# Stepwise replacements in a minibinder against RecX

The target was the regulatory protein RecX from Cellvibrionales.

Target sequence: MLEAPADATPAKARNYAMGLLTGRDYSRAELATKLNKRFDNHSAIDEVLQRLADEGLQSDERFAEAFVRSRILRGHGLTRIRQDIRQKGIADELVGQTLDAADVDWMDLAREVAQRKFGQRQAADQRETAKRMRFLQYRGFNYDQIKYALQGCSDDPVNDLGFID

Starting binder sequence: STERRIRELLREARRAIDEEDLGAYDDLIDELEALPHDSDTEYAIMKVAEAGHEKRRAVRRRRRR

Co-folded model of the target and the binder:
């Protein structure tokens, strides 16, 4: 197999990645996308990424922790966080470990989010109740969390709502 | 443009935090969340959310729950 003389692509890819990592943490998949785009899917990119991870300069664990923490602060529930972080290439096991370590009371979070958005005012009718439930569903909360968050709603809205199991 | 709107919303969210207008801050974050954005925008939102969280804690300590 003939190697290209003076192939500097691995060193250039490492330098580019180091520049990116100086600014913030990246998931390995996100960093791989940037490197492969810049260096035309060069075969050395995987080894560059592995070495950066081995050296602790790139860390999926740090990325996931920051991502999950940010999404909790923004009032997102489990379903949405898992969907969005999966798009960043984080393995489901690491997502689970990160969420467990955050030790979040998802029932209380959903209620806090509802109170910030809707206040203490009871929904005027069933249409408003359904709108409130759809908002919390969009934020990623499950049905039990949504019911808890909207405490005081009618017990009958269940059959008219588009809640996803 | 969407990029210009995102920059405006980030600026307004930081101002809402500084003014302790957390209702406006929450609405601005909701609007940001609804727009398509790249990973660098996601990071900018993360930084603003950290600031918003710290401000909400400070306000809660002053007012008692």
């Amino acid at each position: 197999m003939l190697e290209a003389p003076a192939d500097a692509t691995p060193a250039k890819a490492r330098n580019y990645a180091m520049g990116l990592l100086t600014g913030r943490d990246y998931s390995r998949a996100e960093l791989a996308t940037k490197l492969n785009k810049r260096f035309d899917n060069h075969s050395a990119i995987d080894e560059v990424l592995q070495r950066l991870a081995d050296e602790g300069l790139q860390s999926d664990e740090r990325f996931a922790e920051a991502f999950v923490r940010s999404r909790i602060l923004r009032g997102h529930g489990l379903t949405r966080i898992r969907q969005d972080i999966r798009q960043k290439g984080i393995a489901d096991e690491l997502v689970g470990q990160t969420l467990d370590a955050a030790d979040v009371d998802w029932m209380d979070l959903a209620r806090e989010v509802a109170q910030r958005k809707f206040g203490q005012r009871q929904a005027a009718d069933q249409r408003e109740t359904a709108k409130r439930m759809r908002f919390l569903q969009y934020r990623g909360f499950n049905y039990d969390q949504i019911k808890y968050a909207l405490q005081g709603c009618s017990d009958d809205p269940v059959n008219d709502l588009g809640f996803i199991d | 443009s969407t990029e210009r709107r995102i920059r405006e919303l980030l600026r307004e969210a930081r101002r809402a935090i500084d003014e302790e207008d957390l209702g406006a801050y929450d609405d601005l974050i909701d609007e940001l969340e609804a727009l398509p954005h790249d990973s660098d925008t996601e990071y900018a939102i993360m930084k603003v959310a950290e600031a918003g969280h710290e401000k909400r804690r400070a306000v809660r300590r002053r007012r008692r729950r």

All structures and outcomes described here were computed, and none was measured.

## Step 1: D26E/E42Y/R56V/R60V

In the starting binder, Asp26 grazed target Arg116, Arg56 rested against the same residue, and Arg60 paired with target Glu112. Binder Glu42 lay against target Phe67 and formed salt bridges with Arg71 and Arg74. When introduced together, D26E/E42Y/R56V/R60V impaired predicted binding, and the starting design remained the incumbent.

The binder shifted, with Glu26 bridging to target Arg74, Arg116 and Arg139 and both valines touching Arg116. Tyr42 merely leaned on target Arg71, while binder Ile45 and Met46 lost their packing. These losses may have outweighed the new ion pairs, although no replacement was isolated.

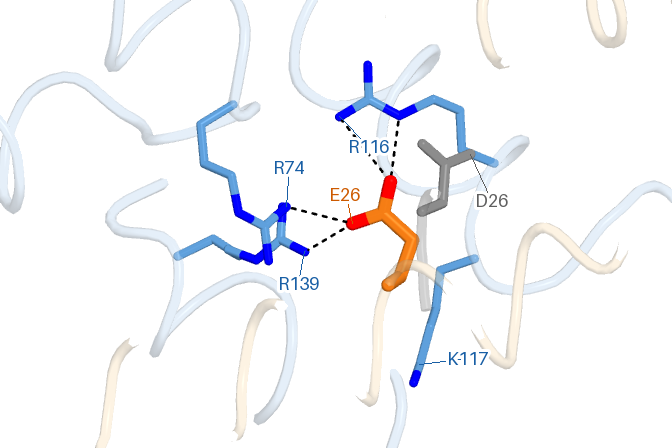
D26E with target Arg74, Arg116, Lys117 and Arg139, showing the old side chain in gray, the new one in orange and target residues in blue. These views use one predicted model apiece and draw its polar contacts as dashes; only those that persist from model to model count as bonds in the text.

## Step 2: D30E

Asp30, in the binder's second helix, formed salt bridges with target Lys117 and Arg139. The predicted effect of D30E was improved target engagement, and the replacement was carried forward.

Glu30 kept only the bridge to Lys117, and binder Glu50 lost its pairing with target Arg69, so the contacts did not explain the gain. Removing aspartate, which is poorly suited to the middle of a helix, may have helped.

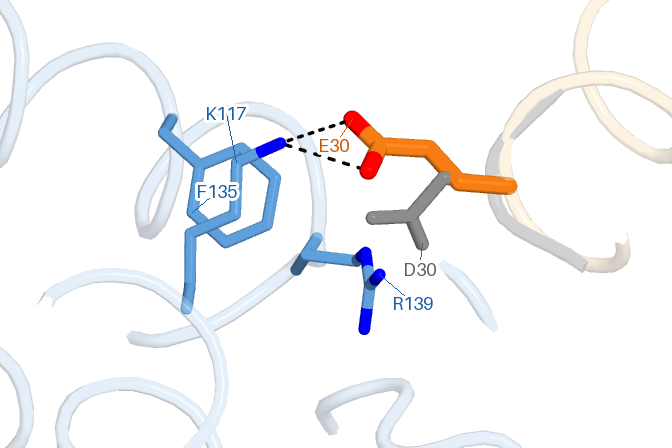
D30E with target Lys117, Phe135 and Arg139.

## Step 3: S39G

Ser39, at the start of the binder's third helix, hydrogen-bonded to the target's Arg24 and Glu30. With S39G in place, the modelled binder appeared to outbind the incumbent, and it took over that role.

Gly39 only brushed those target residues, leaving the gain unexplained by contacts. Possibly the absence of a side chain let this end of the helix settle more easily.

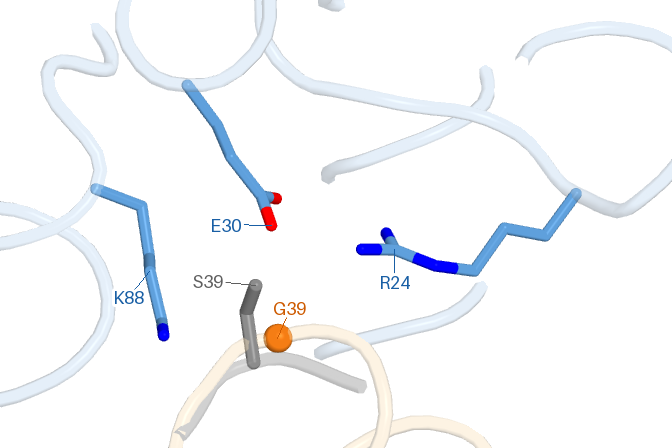
S39G with the target's Arg24, Glu30 and Lys88.

## Step 4: E30L/E33S/G39K/Y43M

Binder Glu30 paired with target Lys117, while Glu33 bridged to target Arg74 and hydrogen-bonded to His76. Binder Gly39 and Tyr43 met target Arg24, the glycine only faintly. Against the incumbent, E30L/E33S/G39K/Y43M was predicted to be far weaker and was discarded.

The variant could not be placed reliably on the target. Removing acids and adding a lysine plausibly worsened the match to this positively charged surface.

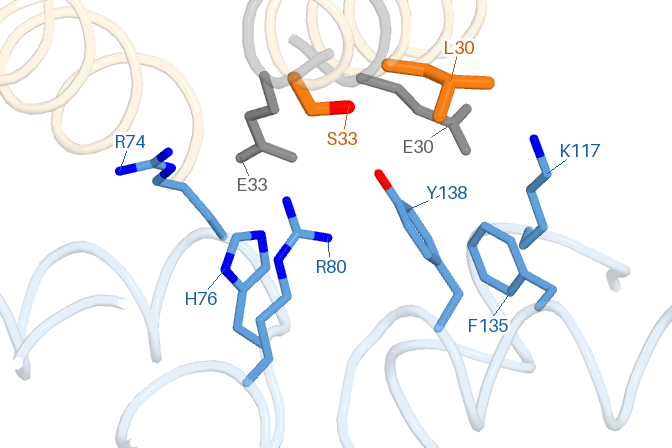
E33S and E30L overlaid on the earlier design's pose, with target Arg74, His76, Arg80, Lys117, Phe135 and Tyr138.

## Step 5: E33Y/Y43W/A49Y/R60N

Binder Glu33 and Ala49 both lay against target Arg74, whereas Tyr43 touched target Arg24 and Arg60 paired with target Glu112. With E33Y/Y43W/A49Y/R60N, affinity was expected to fall sharply, and the incumbent was retained.

No dependable binding geometry emerged. The tyrosines may have crowded Arg74 while depriving it of an acidic partner, but their effects could not be separated from the others.

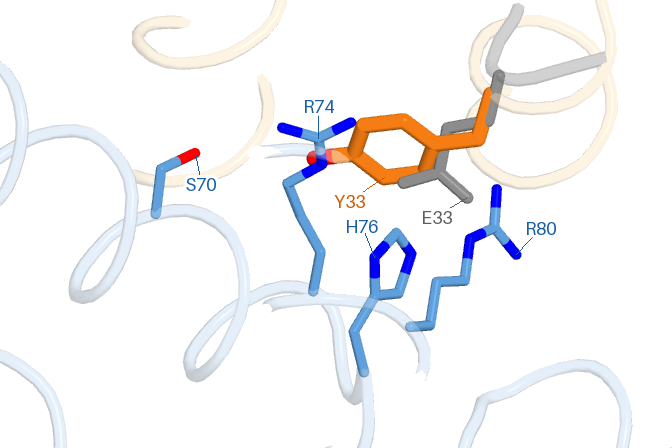
E33Y overlaid on the earlier design's pose, with target Ser70, Arg74, His76 and Arg80.

## Step 6: R60V

Arg60, late in the binder's third helix, formed a salt bridge with target Glu112. Introduced alone, R60V had essentially no effect on predicted binding and was not kept.

Val60 made no persistent contact with the target. The lost bridge was probably worth little, as is common for ion pairs exposed to water at the edge of an interface.

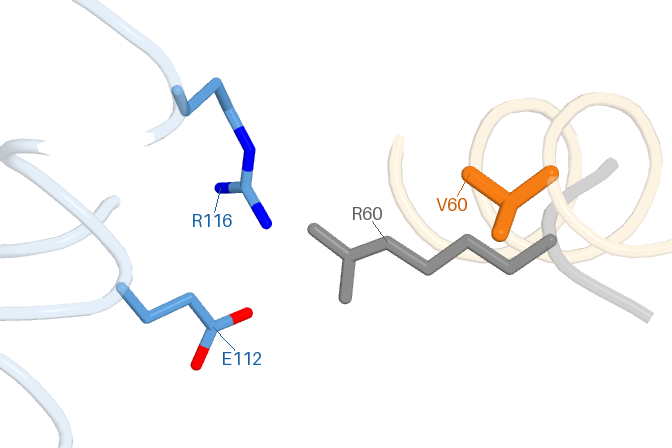
R60V with target Glu112 and Arg116.

## Step 7: R4E

Arg4, in the binder's first helix, had no lasting contact with the target. Computed engagement after R4E was comparable to that of the incumbent, which stayed in place.

Glu4 likewise found no partner. A more negative charge away from the interface apparently offered no advantage, even against a basic site.

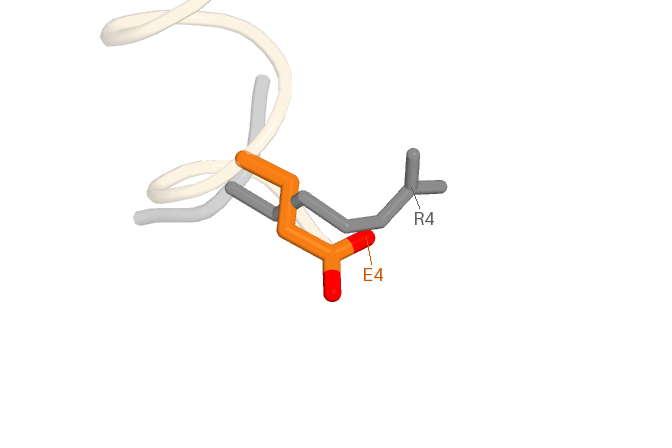
R4E, with no target residue near enough to be drawn.

## Step 8: E42S

Glu42, in the binder's third helix, rested on target Phe67 and paired with Arg71 and Arg74. With E42S in place, the binder was predicted to underperform the incumbent by a wide margin, so the glutamate stayed.

The bound position became uncertain. This single replacement marked Glu42 as a likely anchor, since serine has neither the charge to pair with the arginines nor the length to lie along Phe67.

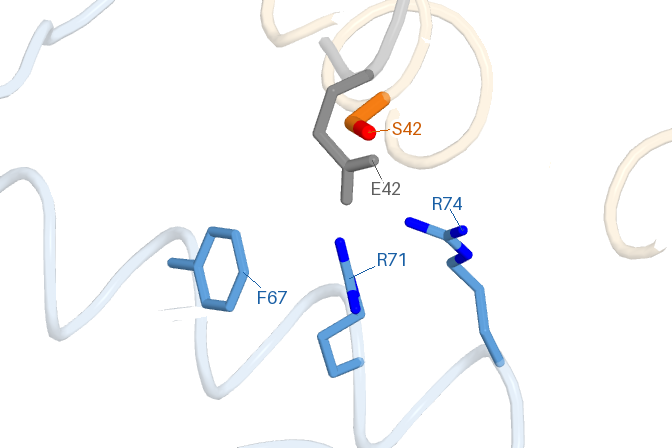
E42S with target Phe67, Arg71 and Arg74.

## Step 9: E30M/E42D/Y43G/R60M

Binder Glu30 paired with target Lys117, Glu42 with target Arg71 and Arg74, and Arg60 with target Glu112, while Tyr43 lay against target Arg24. Relative to the incumbent, E30M/E42D/Y43G/R60M gave much weaker computed binding and was dropped.

No trustworthy arrangement of the complex was found, although position 42 remained acidic. Aspartate may have been too short there, but Gly43 could also have cost packing and helix stability.

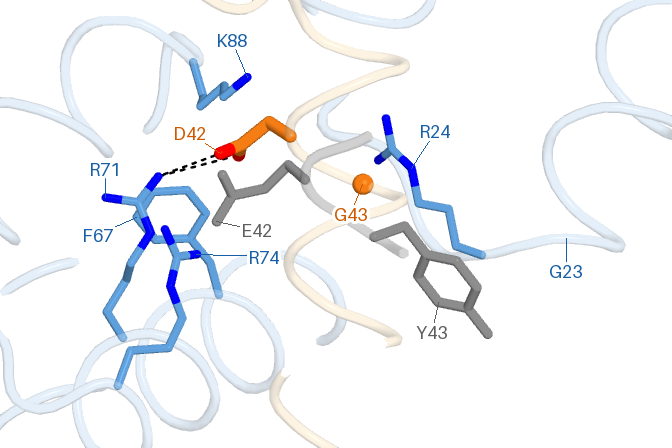
E42D and Y43G with target Gly23, Arg24, Phe67, Arg71, Arg74 and Lys88.

## Step 10: E33D/T41A/Y43H/E54Q

Binder Glu33 engaged target Arg74 and His76, and Tyr43 touched target Arg24. Binder Thr41 and Glu54 had no stable partners on the target. With E33D/T41A/Y43H/E54Q, affinity was expected to increase, and the variant became the incumbent.

Asp33 preserved the salt bridge to Arg74 and the hydrogen bond to His76, adding packing against His76 and a backbone hydrogen bond with target Arg80. Binder Ile29 came to rest on Arg74. His43 still lay against Arg24, Gln54 grazed target Arg69, and Ala41 stayed out of contact. The shorter acid may have drawn the second helix closer, although the gain belonged to the set as a whole.

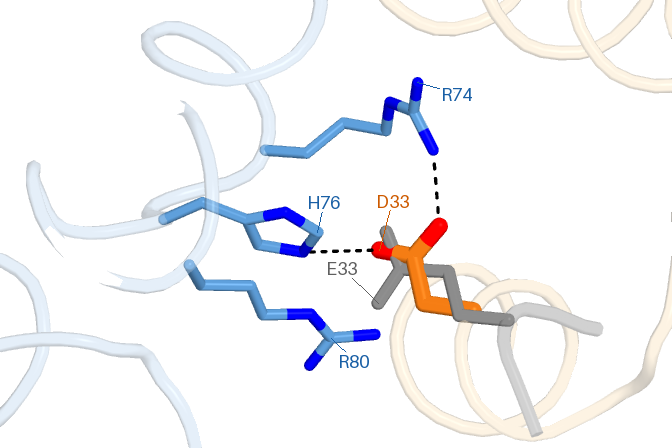
E33D with target Arg74, His76 and Arg80.

## Step 11: R60F

Binder Arg60 paired with target Glu112 but also sat near the like charge of target Arg116. When introduced into this binder, R60F left predicted binding about the same and was not adopted.

Phe60 found no lasting contact, suggesting that an aromatic ring had little to grip here. Elsewhere, binder Glu30 gained packing against target Phe135 without evident benefit.

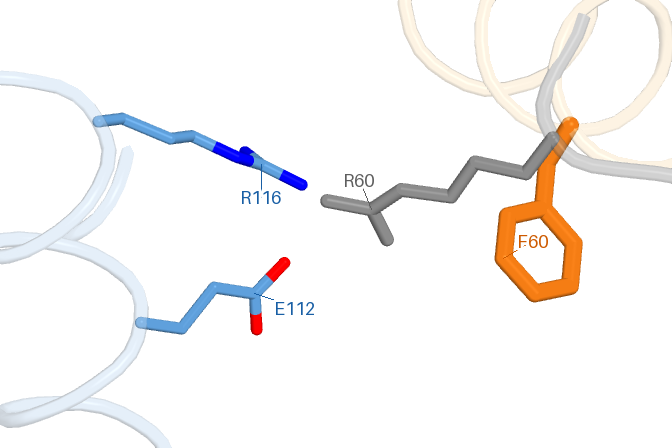
R60F with target Glu112 and Arg116.

## Step 12: E30S

Binder Glu30 formed a salt bridge with target Lys117. Modelled engagement with E30S was comparable to that of the incumbent, which was retained.

Ser30 hydrogen-bonded to target Arg139 instead. One polar contact may have compensated for the other, and neither charge nor length seemed necessary at this position.

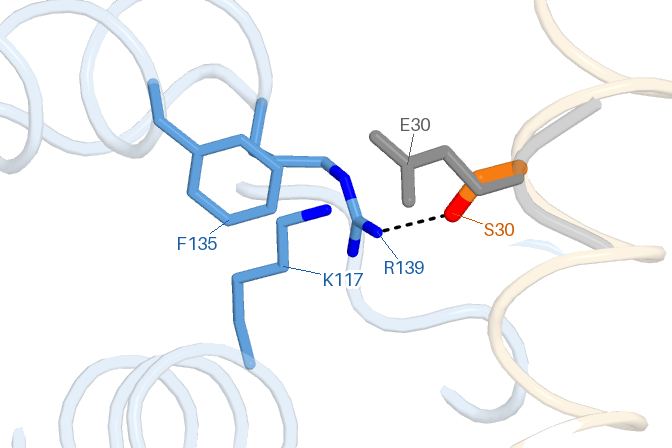
E30S with target Lys117, Phe135 and Arg139.

## Step 13: H43Y/M46W/H53S/Q54D

Along the binder's third helix, His43 touched target Arg24, Met46 covered target Ala66, Phe67 and Ser70, His53 lay on target Leu73, and Gln54 brushed target Arg69. Carrying H43Y/M46W/H53S/Q54D, the modelled binder appeared to underperform the incumbent and was set aside.

Tyr43 and Ser53 kept the same partners, but Trp46 lost Phe67 and Asp54 had no stable contact. Tyr43 had been present in earlier incumbents, so a poorer fit of the rigid tryptophan was a plausible cause, though an unproven one.

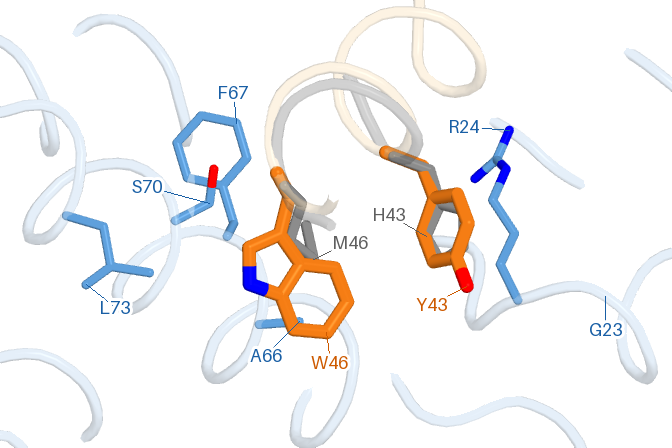
M46W and H43Y with target Gly23, Arg24, Ala66, Phe67, Ser70 and Leu73.

## Step 14: E30Q

E30Q put a neutral amide of similar size in place of binder Glu30, the partner of target Lys117. Against the incumbent, predicted binding was equivalent, and the replacement was not kept.

Gln30 hydrogen-bonded to Lys117, while binder Asp27 took up a salt bridge with that lysine. A neighbouring acid thus seemed able to cover for the missing charge.

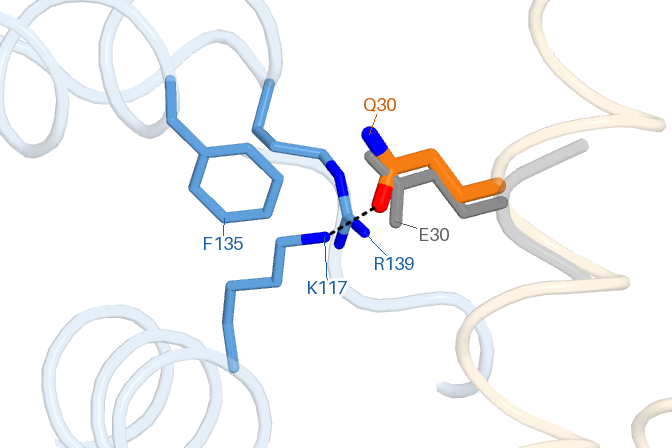
E30Q with target Lys117, Phe135 and Arg139.

## Step 15: E42K/A49V/E50D/R56K

Binder Glu42 bridged to target Arg71 and Arg74, and Glu50 was again paired with target Arg69. Binder Ala49 and Arg56 lay against target Arg74 and Arg116, respectively. With E42K/A49V/E50D/R56K, affinity was expected to drop steeply, and the incumbent stood.

The binder adopted a different pose in which none of the new residues held a contact. Repulsion between Lys42 and the target arginines was a likely contributor, consistent with E42S, though the other replacements may have added to the loss.

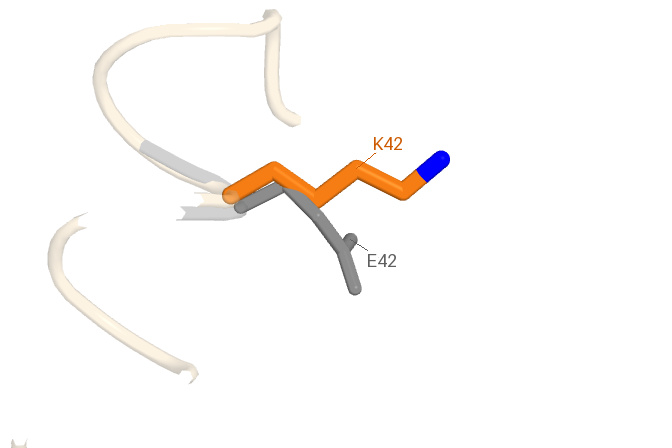
E42K with the old binder overlaid on the new pose and no target residue near enough to be drawn.

## Step 16: D26N/G39P/H43L/E50K

Binder Asp26 lightly touched target Arg116, as Gly39 did the target's Arg24 and Glu30. Binder His43 rested on Arg24, and Glu50 paired with target Arg69. Introducing D26N/G39P/H43L/E50K severely impaired predicted binding, and the variant was rejected.

Its placement was too uncertain to assign contacts. Lys50 would have faced a like charge, and Pro39 may have altered the start of the helix, but neither was tested alone.

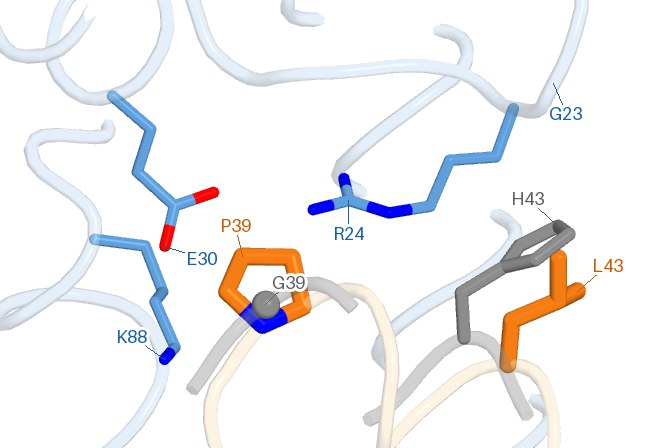
G39P and H43L with the target's Gly23, Arg24, Glu30 and Lys88.

## Step 17: R60E

R60E reversed the charge of binder Arg60, which bridged to target Glu112 near target Arg116. Its computed effect on engagement was negligible, leaving the incumbent unchanged.

Glu60 formed no persistent contact, even with Arg116. Together with the valine and phenylalanine results, this suggested that the position contributed little.

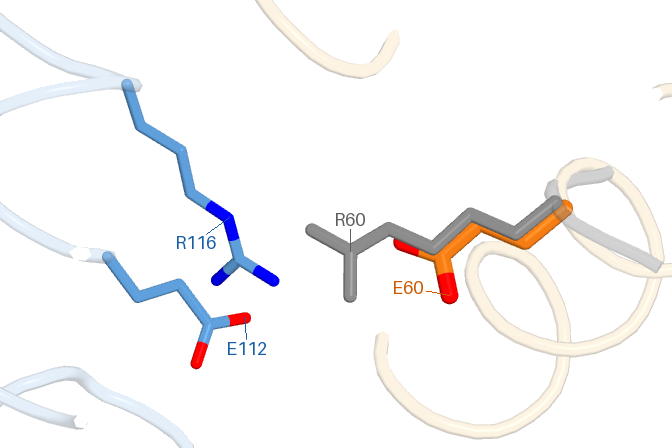
R60E with target Glu112 and Arg116.

## Step 18: I45L

Ile45, in the binder's third helix, lay against target Arg74. With I45L in place, the binder was predicted to match the incumbent, and isoleucine was retained.

Leu45 made the same contact. Either isomer probably supplied enough nonpolar surface for the arginine side chain.

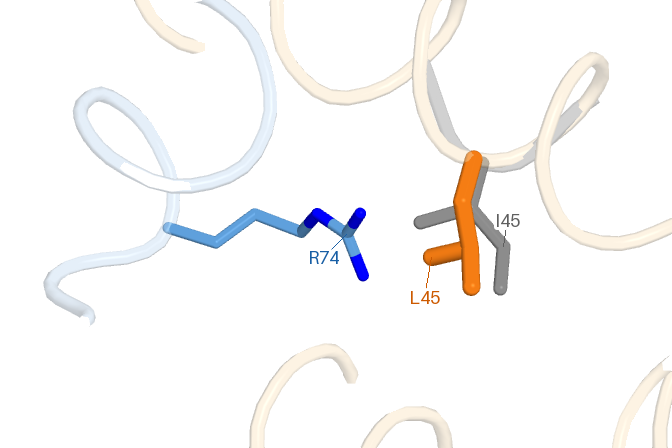
I45L with target Arg74.

## Final design: D30E/E33D/S39G/T41A/Y43H/E54Q

The best design combined the replacements from steps 2, 3 and 10. Its predicted binding was far better than that of the starting design, and its interface was modelled with confidence.

Final binder sequence: STERRIRELLREARRAIDEEDLGAYDDLIEELDALPHDGDAEHAIMKVAEAGHQKRRAVRRRRRR

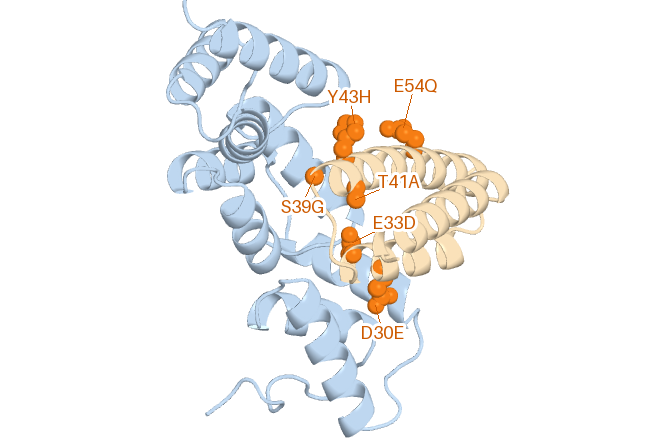
The final complex, with the target in pale blue, the binder in pale orange and side chains that differ from the start as orange spheres.

## What the predictions favored

The predictions favored acids placed directly against the target's arginines. The clearest case was binder Glu42, facing target Arg71 and Arg74 beside Phe67. The best design also set Asp33 against target Arg74, His76 and Arg80, Asp40 against target Arg24, and Glu50 against target Arg69, although their separate contributions were not established.

Moderately sized side chains completed the interface. Binder Ile29, Ala49 and either isoleucine or leucine at position 45 surrounded target Arg74, while flexible Met46 covered target Ala66, Phe67 and Ser70. Binder His43 and His53 rested on target Arg24 and Leu73, respectively. Glycine was preferred to serine at binder position 39. At binder position 30, glutamate surpassed aspartate, and serine or glutamine later did about as well as glutamate. Positions 4 and 60 were indifferent to the replacements tried alone.

The predictions argued most directly against giving up Glu42. With less certainty, because the replacements came in groups, they also disfavored lysines facing the basic site, bulky aromatics at binder positions 33, 46 and 49, and the removal of several interface acids at once.